# A Minibinder Against an Ekhidna Receiver Domain

An isoleucine stands at the end of a target helix, a hydrophobic side chain with glutamates on either side of it. It belongs to a response regulator receiver domain-containing protein from Ekhidna, and a minibinder of 91 residues lays two helices across the surface around it.

The target sequence: MSKEYQYLIIEDDPAFVEILKVIMAKVPEMKLIGISDNTVDAAKRIDMDKPEVLLLDINISGLEGPEVLEISEHKPLTIVISSHPEEVMDNYDVEYVAFIQKPLKNAEQLVNAIHKCINLI

The starting binder: PKPGQTEAERMAEIRRRKGVLIEIVISFYEGMPDKRAPLEAELAEVERKGRPDAPREAREIRAEMADLPGLFMRFVARVARRFTYKVILAQ

Computed backbone of the complex, before any changes:
């Protein structure tokens, strides 16, 4: 029996999206359901598609990435992946499971964060 | 408010953010048919297969479809609170 969980990527750098997809292939329980490169699409998708897990960048087009979570009714288990220091998250009223500062040092940073999310589902 | 930001730049940023929030509401509204269609498909499948718990599953799906206007209105209220809080009250 295989359990599948849905995840959404909010990131506007196509090269980094490809890196995330390669790493996420190591966790077969996670199925990618969409990629948003702007806050207008992201705000719609979170409440429409109700992903269990969100990979979220802070800097995207429109609003700032975490602001879409302040708007959404659905609150996915969120991994913030950003070039900003974690203290920037103090500006938002959002909860997140993990914060990974770019660049990724290794795939295990993300894999471990994903397993933490799965354990909370 | 950012250090070094002129008043004109601050007002332009406020107007830009308002525009994005309006686009978010319009985009969400326009997506409501795409939200309804999968629920209609799921309901048809549940009723066709007739499992022992199909009546309860069908009621839950119908309740979700009936709440779609509520989902939208709650979304609009959250956007409005963000606009009021960050743009008007935090000024």

All structures and binding changes described here come from computational prediction, with nothing measured at the bench.

That isoleucine is target Ile71. Together with Val40, Ala43 and Leu63 it forms a hydrophobic patch, bordered by an acidic edge (Glu67, Glu70 and Glu73) and a mixed flank (Lys44, Asp47 and Met48). Each trial makes one or more replacements in the incumbent, the best design so far, and is judged against it.

## The first helix beside target Val40

The first trial introduces Ser27Tyr into the binder, where it is predicted to impair binding. Binder Ser27, on the first helix, only grazes target Val40 and Lys44. Tyrosine could in principle cover more of that surface, but the variant cannot be placed reliably on the target, so its contacts are unknown. A large, rigid ring may fit poorly here, and the incumbent keeps its serine.

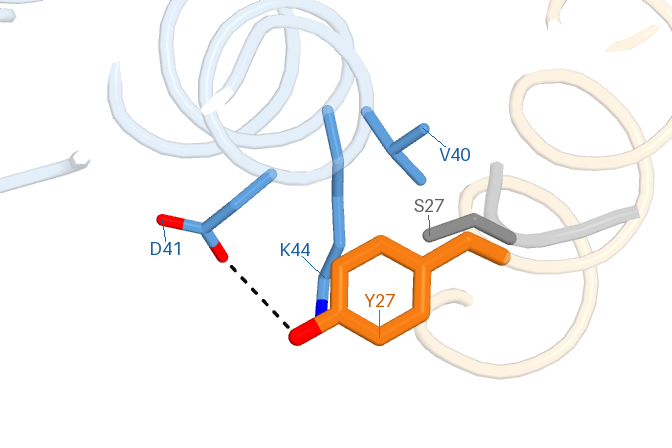
Ser27Tyr is shown with the old side chain in gray, the new one in orange, and target Val40, Asp41 and Lys44 in blue. Throughout, dashed lines are the polar contacts of just the one model drawn; the description keeps to bonds found in a majority of the models.

The Glu23Ile variant is assessed next, and its predicted binding is weaker than the incumbent's. Binder Glu23 rests against target Val40, which might seem a natural partner for isoleucine. With no dependable model of the new complex, the cause stays open. One possibility is that glutamate's flexible stem reaches the valine while its charged tip stays in water, which a shorter, branched side chain cannot imitate. Glu23 stays.

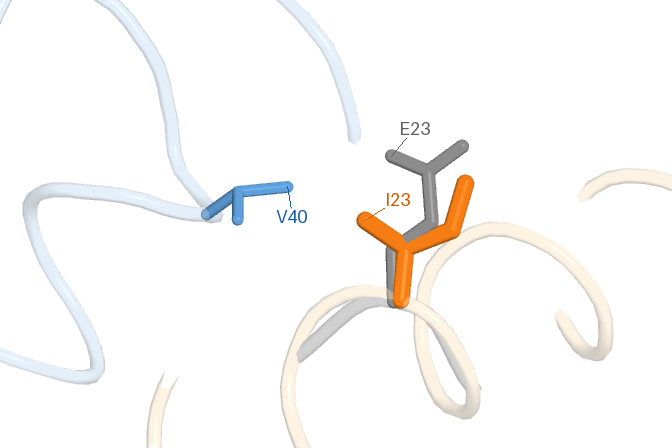
Glu23Ile is shown next to target Val40.

## The acidic edge at target Glu67 and Glu70

The computed outcome of Arg17Glu is a greatly destabilized complex. Binder Arg17 forms a salt bridge, a close pairing of opposite charges, with target Glu67. The variant has no trustworthy bound arrangement, but reversing the charge probably turns that attraction into repulsion. The arginine is retained.

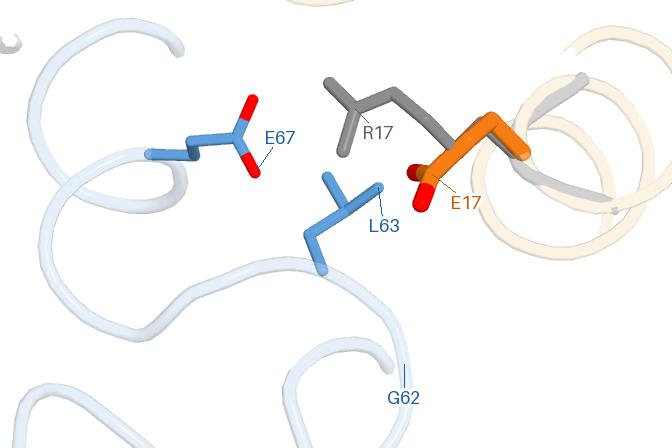
Arg17Glu, laid onto the earlier design's pose, is shown with target Gly62, Leu63 and Glu67.

For Lys86Arg, the prediction is binding essentially unchanged from the incumbent. Binder Lys86, on the second helix, makes salt bridges to target Glu67 and Glu70, and arginine reproduces them. Either positive group appears to serve, and with nothing gained the incumbent keeps lysine.

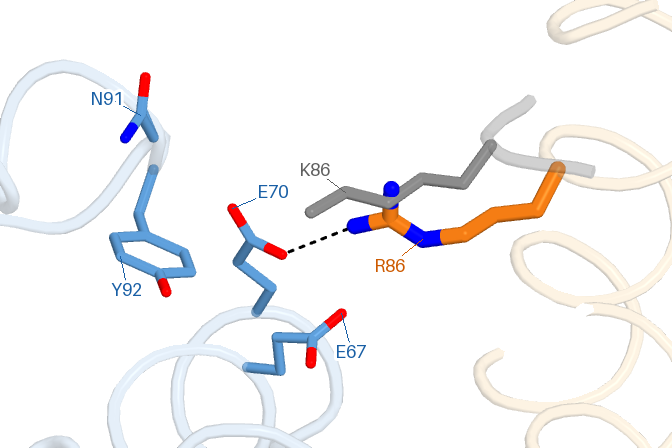
Lys86Arg is shown with target Glu67, Glu70, Asn91 and Tyr92.

## From target Lys44 across to Glu73

Swapping in Ser27Phe is expected to leave a weaker binder. The serine's slight contact with target Val40 and Lys44 gives way to a complex too uncertain to interpret. Phenylalanine is tyrosine without the hydroxyl, so the two results together suggest that the trouble lies in the bulky ring they share. Serine again remains.

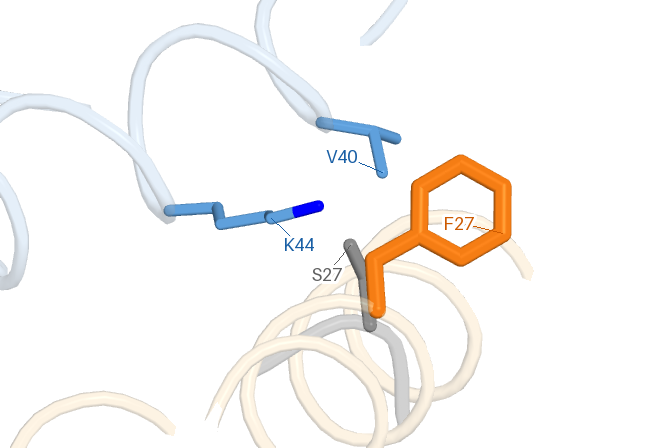
Ser27Phe is shown beside target Val40 and Lys44.

When introduced into this binder, Arg78Lys impairs predicted binding. Binder Arg78 pairs with target Asp47 and Glu73, donates a hydrogen bond to the backbone of Ile71, and lies along Ile71, Ser72 and Glu73. The lysine variant yields no reliable placement. Since the charge is conserved, the loss plausibly reflects arginine's longer reach and its flat guanidinium group, which can bond in several directions at once. Arg78 is kept.

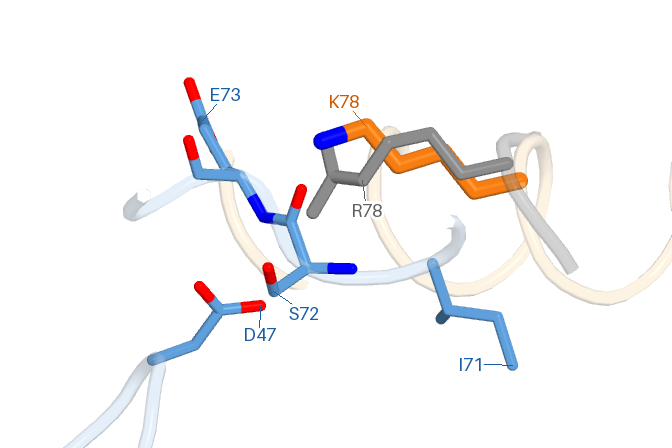
Arg78Lys is shown with target Asp47, Ile71, Ser72 and Glu73.

The next variant assessed is Phe28Glu/Arg74His, and its modelled binding is far weaker than the incumbent's. Binder Phe28 lies against target Lys44, Asp47 and Met48, while binder Arg74 touches target Glu73 and forms a salt bridge with it. Glutamate would put a negative charge near target Asp47, and histidine, shorter and mostly neutral, would probably lose the bridge. The new contacts cannot be established, and neither replacement can be blamed individually. Both are dropped.

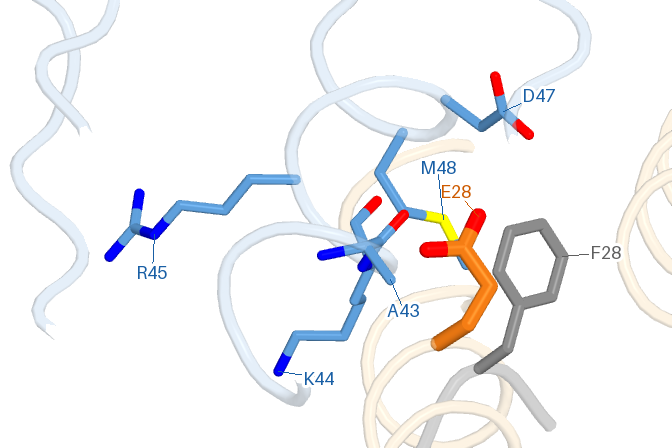
Phe28Glu, laid onto the earlier design's pose, is shown with target Ala43, Lys44, Arg45, Asp47 and Met48.

Phe28Trp leaves the computed stability of the complex about the same. Where phenylalanine spreads over target Lys44, Asp47 and Met48, tryptophan concentrates on Asp47 and adds a hydrogen bond to it. Elsewhere, binder Ile24 reaches target Ile71, binder Leu71 meets target Glu73, and binder Lys35 moves its hydrogen bond from the backbone of target Met48 to that of Asp47. However, binder Arg74 loses its salt bridge to target Glu73, as does binder Arg78 to target Asp47. Gains and losses seem to cancel, and Phe28 stays.

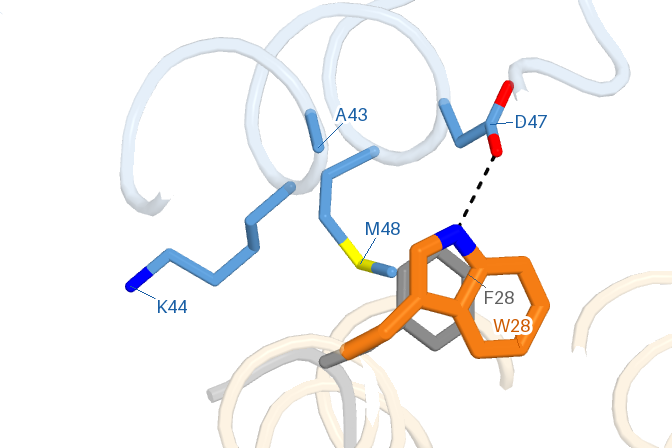
Phe28Trp is shown with target Ala43, Lys44, Asp47 and Met48.

## The hydrophobic patch and its rim

For Ile24Met, the prediction is greatly improved binding relative to the incumbent. Binder Ile24 touches target Val40, Ala43 and Leu63. Methionine keeps these partners and extends to target Thr39 and Ile71. Its longer, unbranched side chain can bend to follow a surface, so it probably fills the patch more completely while remaining nonpolar. This variant becomes the incumbent.

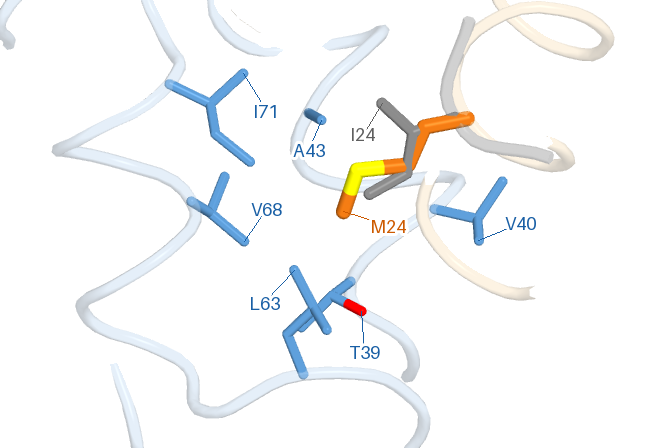
Ile24Met is shown among target Thr39, Val40, Ala43, Leu63, Val68 and Ile71.

Swapping in Arg82Phe is predicted to make a stronger binder. In the current incumbent, binder Arg82 leans on target Glu67 and Ile71 and forms salt bridges with Glu67 and Glu70. Phenylalanine gives up the bridges but contacts target Leu63, Glu67, Glu70 and Ile71. Exposed salt bridges compete with water and often contribute little, so covering nonpolar surface may be worth more here. Phe82 joins Met24 in the incumbent.

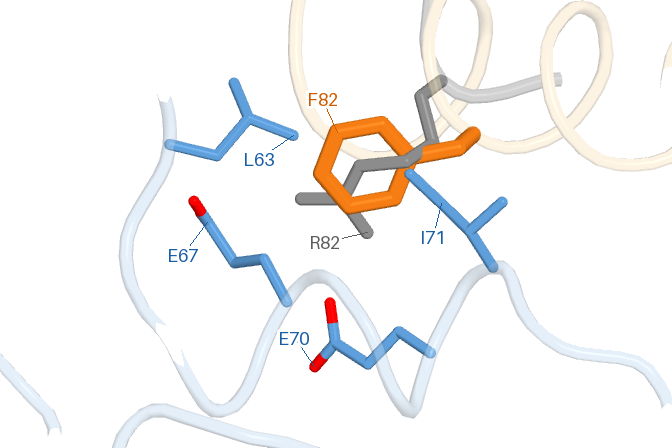
Arg82Phe is shown with target Leu63, Glu67, Glu70 and Ile71.

Introduced into this binder, Ser27Asp has no appreciable effect on predicted binding. Aspartate sits more closely against target Val40 and Lys44 than serine does and forms a salt bridge with Lys44, but it also approaches the negative charge of target Asp41. The attraction and repulsion may offset each other. The incumbent is unchanged.

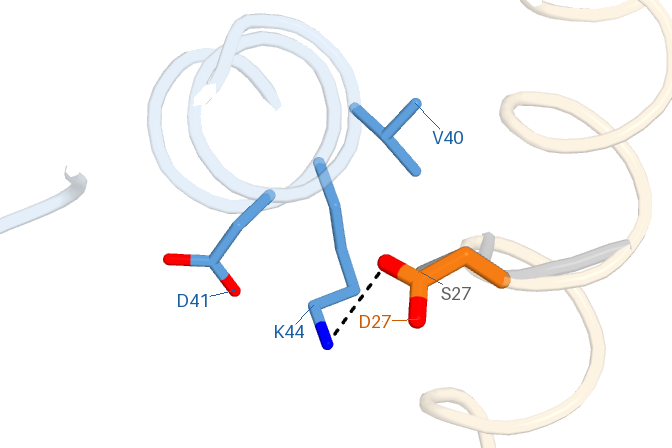
Ser27Asp is shown with target Val40, Asp41 and Lys44.

Met24Glu is the variant assessed next, and its computed binding is far weaker than the incumbent's. Binder Met24 nestles among target Thr39, Val40, Ala43, Leu63 and Ile71, whereas the variant settles into no convincing complex. Glutamate has a similar length, but burying its charge means shedding water with no positive partner in return. Reach apparently helps only when the side chain is nonpolar, and Met24 remains.

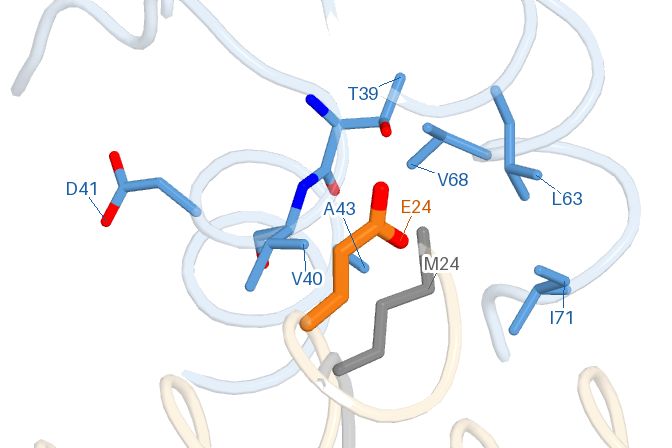
Met24Glu, laid onto the earlier design's pose, is shown with target Thr39, Val40, Asp41, Ala43, Leu63, Val68 and Ile71.

## The periphery of the interface

The modelled outcome of Arg56Glu is a complex of about the same stability. Binder position 56 lies on the second helix, and neither side chain makes lasting contact with the target. Set beside Arg17Glu, this suggests that the cost of a charge reversal depends on its immediate neighbours. The replacement is not carried forward.

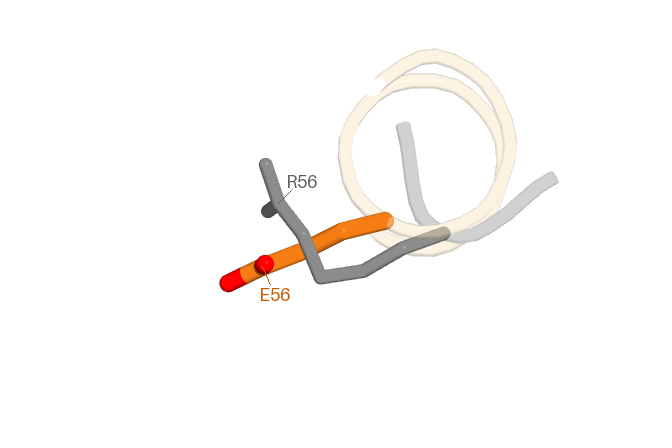
Arg56Glu is shown with no target residue close enough to be drawn.

For Ser27Asp/Pro38Gln, the prediction is improved binding relative to the incumbent. Binder Asp27 again meets target Val40 and pairs with Lys44, close to Asp41. Binder Pro38 has no persistent target contact, while Gln38 brushes target Asp49. Binder Lys35 gains a salt bridge to that same aspartate, and binder Leu71 comes against target Asp47. Meanwhile, binder Met32 leaves target Met48 and binder Phe75 leaves target Ile71.

Because Ser27Asp alone makes little difference to the same incumbent, Pro38Gln seems necessary for the gain, although whether it would suffice alone is untested. Proline restricts the backbone and cannot donate a helical hydrogen bond, so removing it may let this part of the first helix settle differently. Both replacements enter the incumbent.

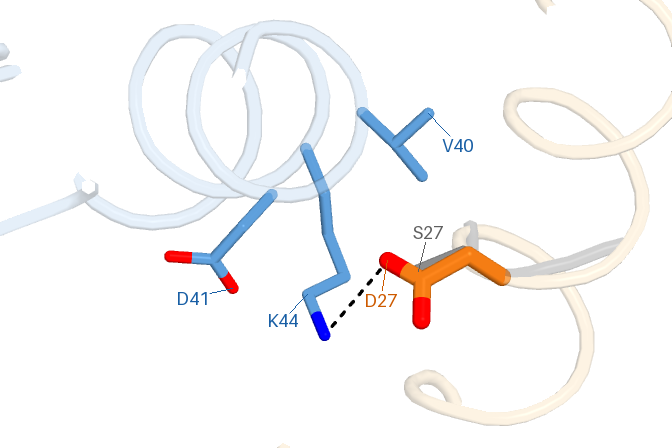
Ser27Asp is shown beside target Val40, Asp41 and Lys44.

## The second helix over target Ile71

Swapping in Arg78Glu is expected to leave a far weaker binder. In this incumbent, binder Arg78 hydrogen-bonds to the backbone of target Ile71 and Ser72 and lies along both and Glu73, although it sits near the positive target Lys75. Glutamate removes that like-charge pairing but cannot donate the hydrogen bonds, and it keeps only the contact with Ile71. Binder Phe75 regains target Ile71, while binder Phe82 loses target Leu63. The backbone bonds probably matter much more than the nearby lysine, and Arg78 stays.

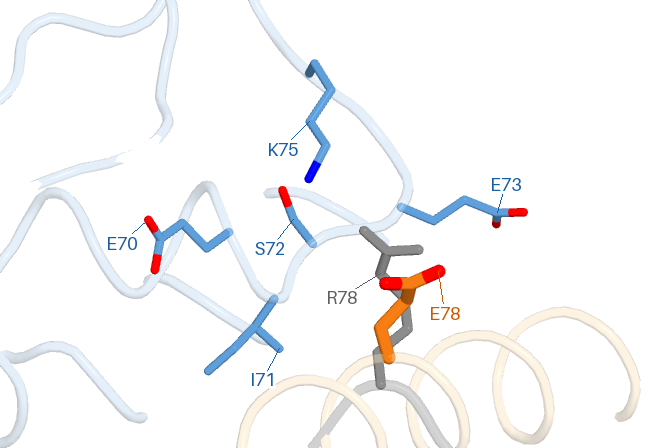
Arg78Glu is shown with target Glu70, Ile71, Ser72, Glu73 and Lys75.

When introduced together, Arg78Met/Val79Phe severely impair predicted binding. Binder Met78 touches target Ile71 but loses the arginine's backbone bonds and its hold on Ser72 and Glu73. Binder Phe79 only skims target Ile71, as the valine does. New contacts from binder Leu21 to target Leu63 and from binder Phe75 to target Ile71 do not compensate. Losing the arginine is the likelier cause, given the other results at that position, but this trial does not separate the replacements. Neither is kept.

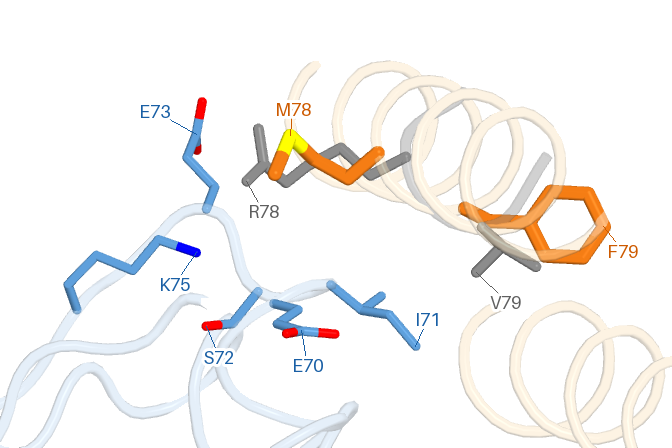
Arg78Met/Val79Phe is shown with target Glu70, Ile71, Ser72, Glu73 and Lys75.

The Phe82Tyr variant is assessed here, and its predicted binding is on par with the incumbent's. Tyrosine stays against target Glu67, Glu70 and Ile71 and adds hydrogen bonds to the glutamates, but it loses phenylalanine's contact with target Leu63. The polar gain appears to balance the nonpolar loss, so Phe82 remains.

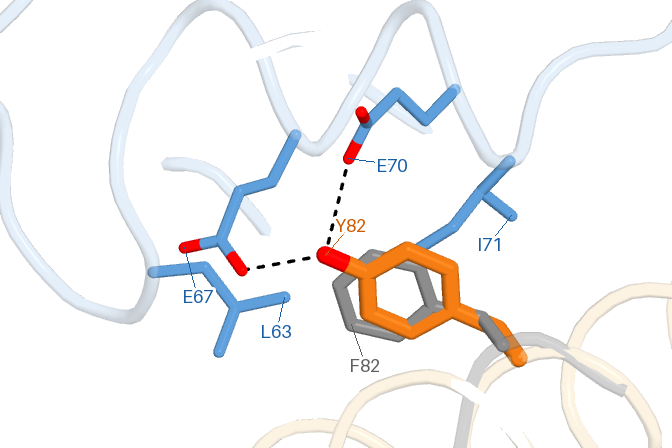
Phe82Tyr is shown with target Leu63, Glu67, Glu70 and Ile71.

## The interface as a whole

The best design overall carries Ile24Met/Ser27Asp/Pro38Gln/Arg82Phe. Its predicted binding is far better than that of the starting binder, and its interface is modelled with confidence.

Its sequence: PKPGQTEAERMAEIRRRKGVLIEMVIDFYEGMPDKRAQLEAELAEVERKGRPDAPREAREIRAEMADLPGLFMRFVARVARFFTYKVILAQ

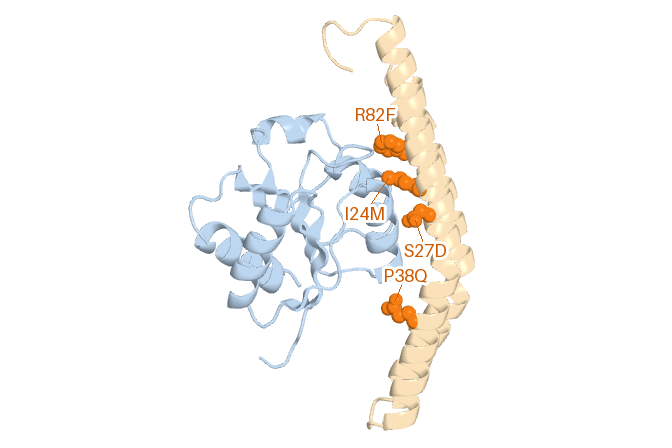
The whole final complex is shown with the target in pale blue, the binder in pale orange, and the side chains that differ from the start as orange spheres.

The predictions favor a binder that covers the target's hydrophobic patch with a long, flexible, nonpolar side chain at position 24, best met here by methionine, and an aromatic ring at 82, either phenylalanine or tyrosine. Binder Val20 and Phe75 also touch the patch, though neither is varied. On the flank, binder position 28 accepts phenylalanine or tryptophan.

Around that core, they favor positive side chains facing the acidic edge: arginine at binder position 17, and lysine or arginine at 86. Position 78 calls specifically for arginine, probably for its hydrogen bonds to the target backbone. On the binder's first helix, they favor keeping Glu23 and a small polar residue at 27, with Asp27 and Gln38 preferred as a pair.

The changes to avoid, by these predictions, are a negative charge at binder position 17, 24 or 78, an aromatic ring at 27, isoleucine at 23, and even the conservative lysine at 78, along with the combinations Phe28Glu/Arg74His and Arg78Met/Val79Phe.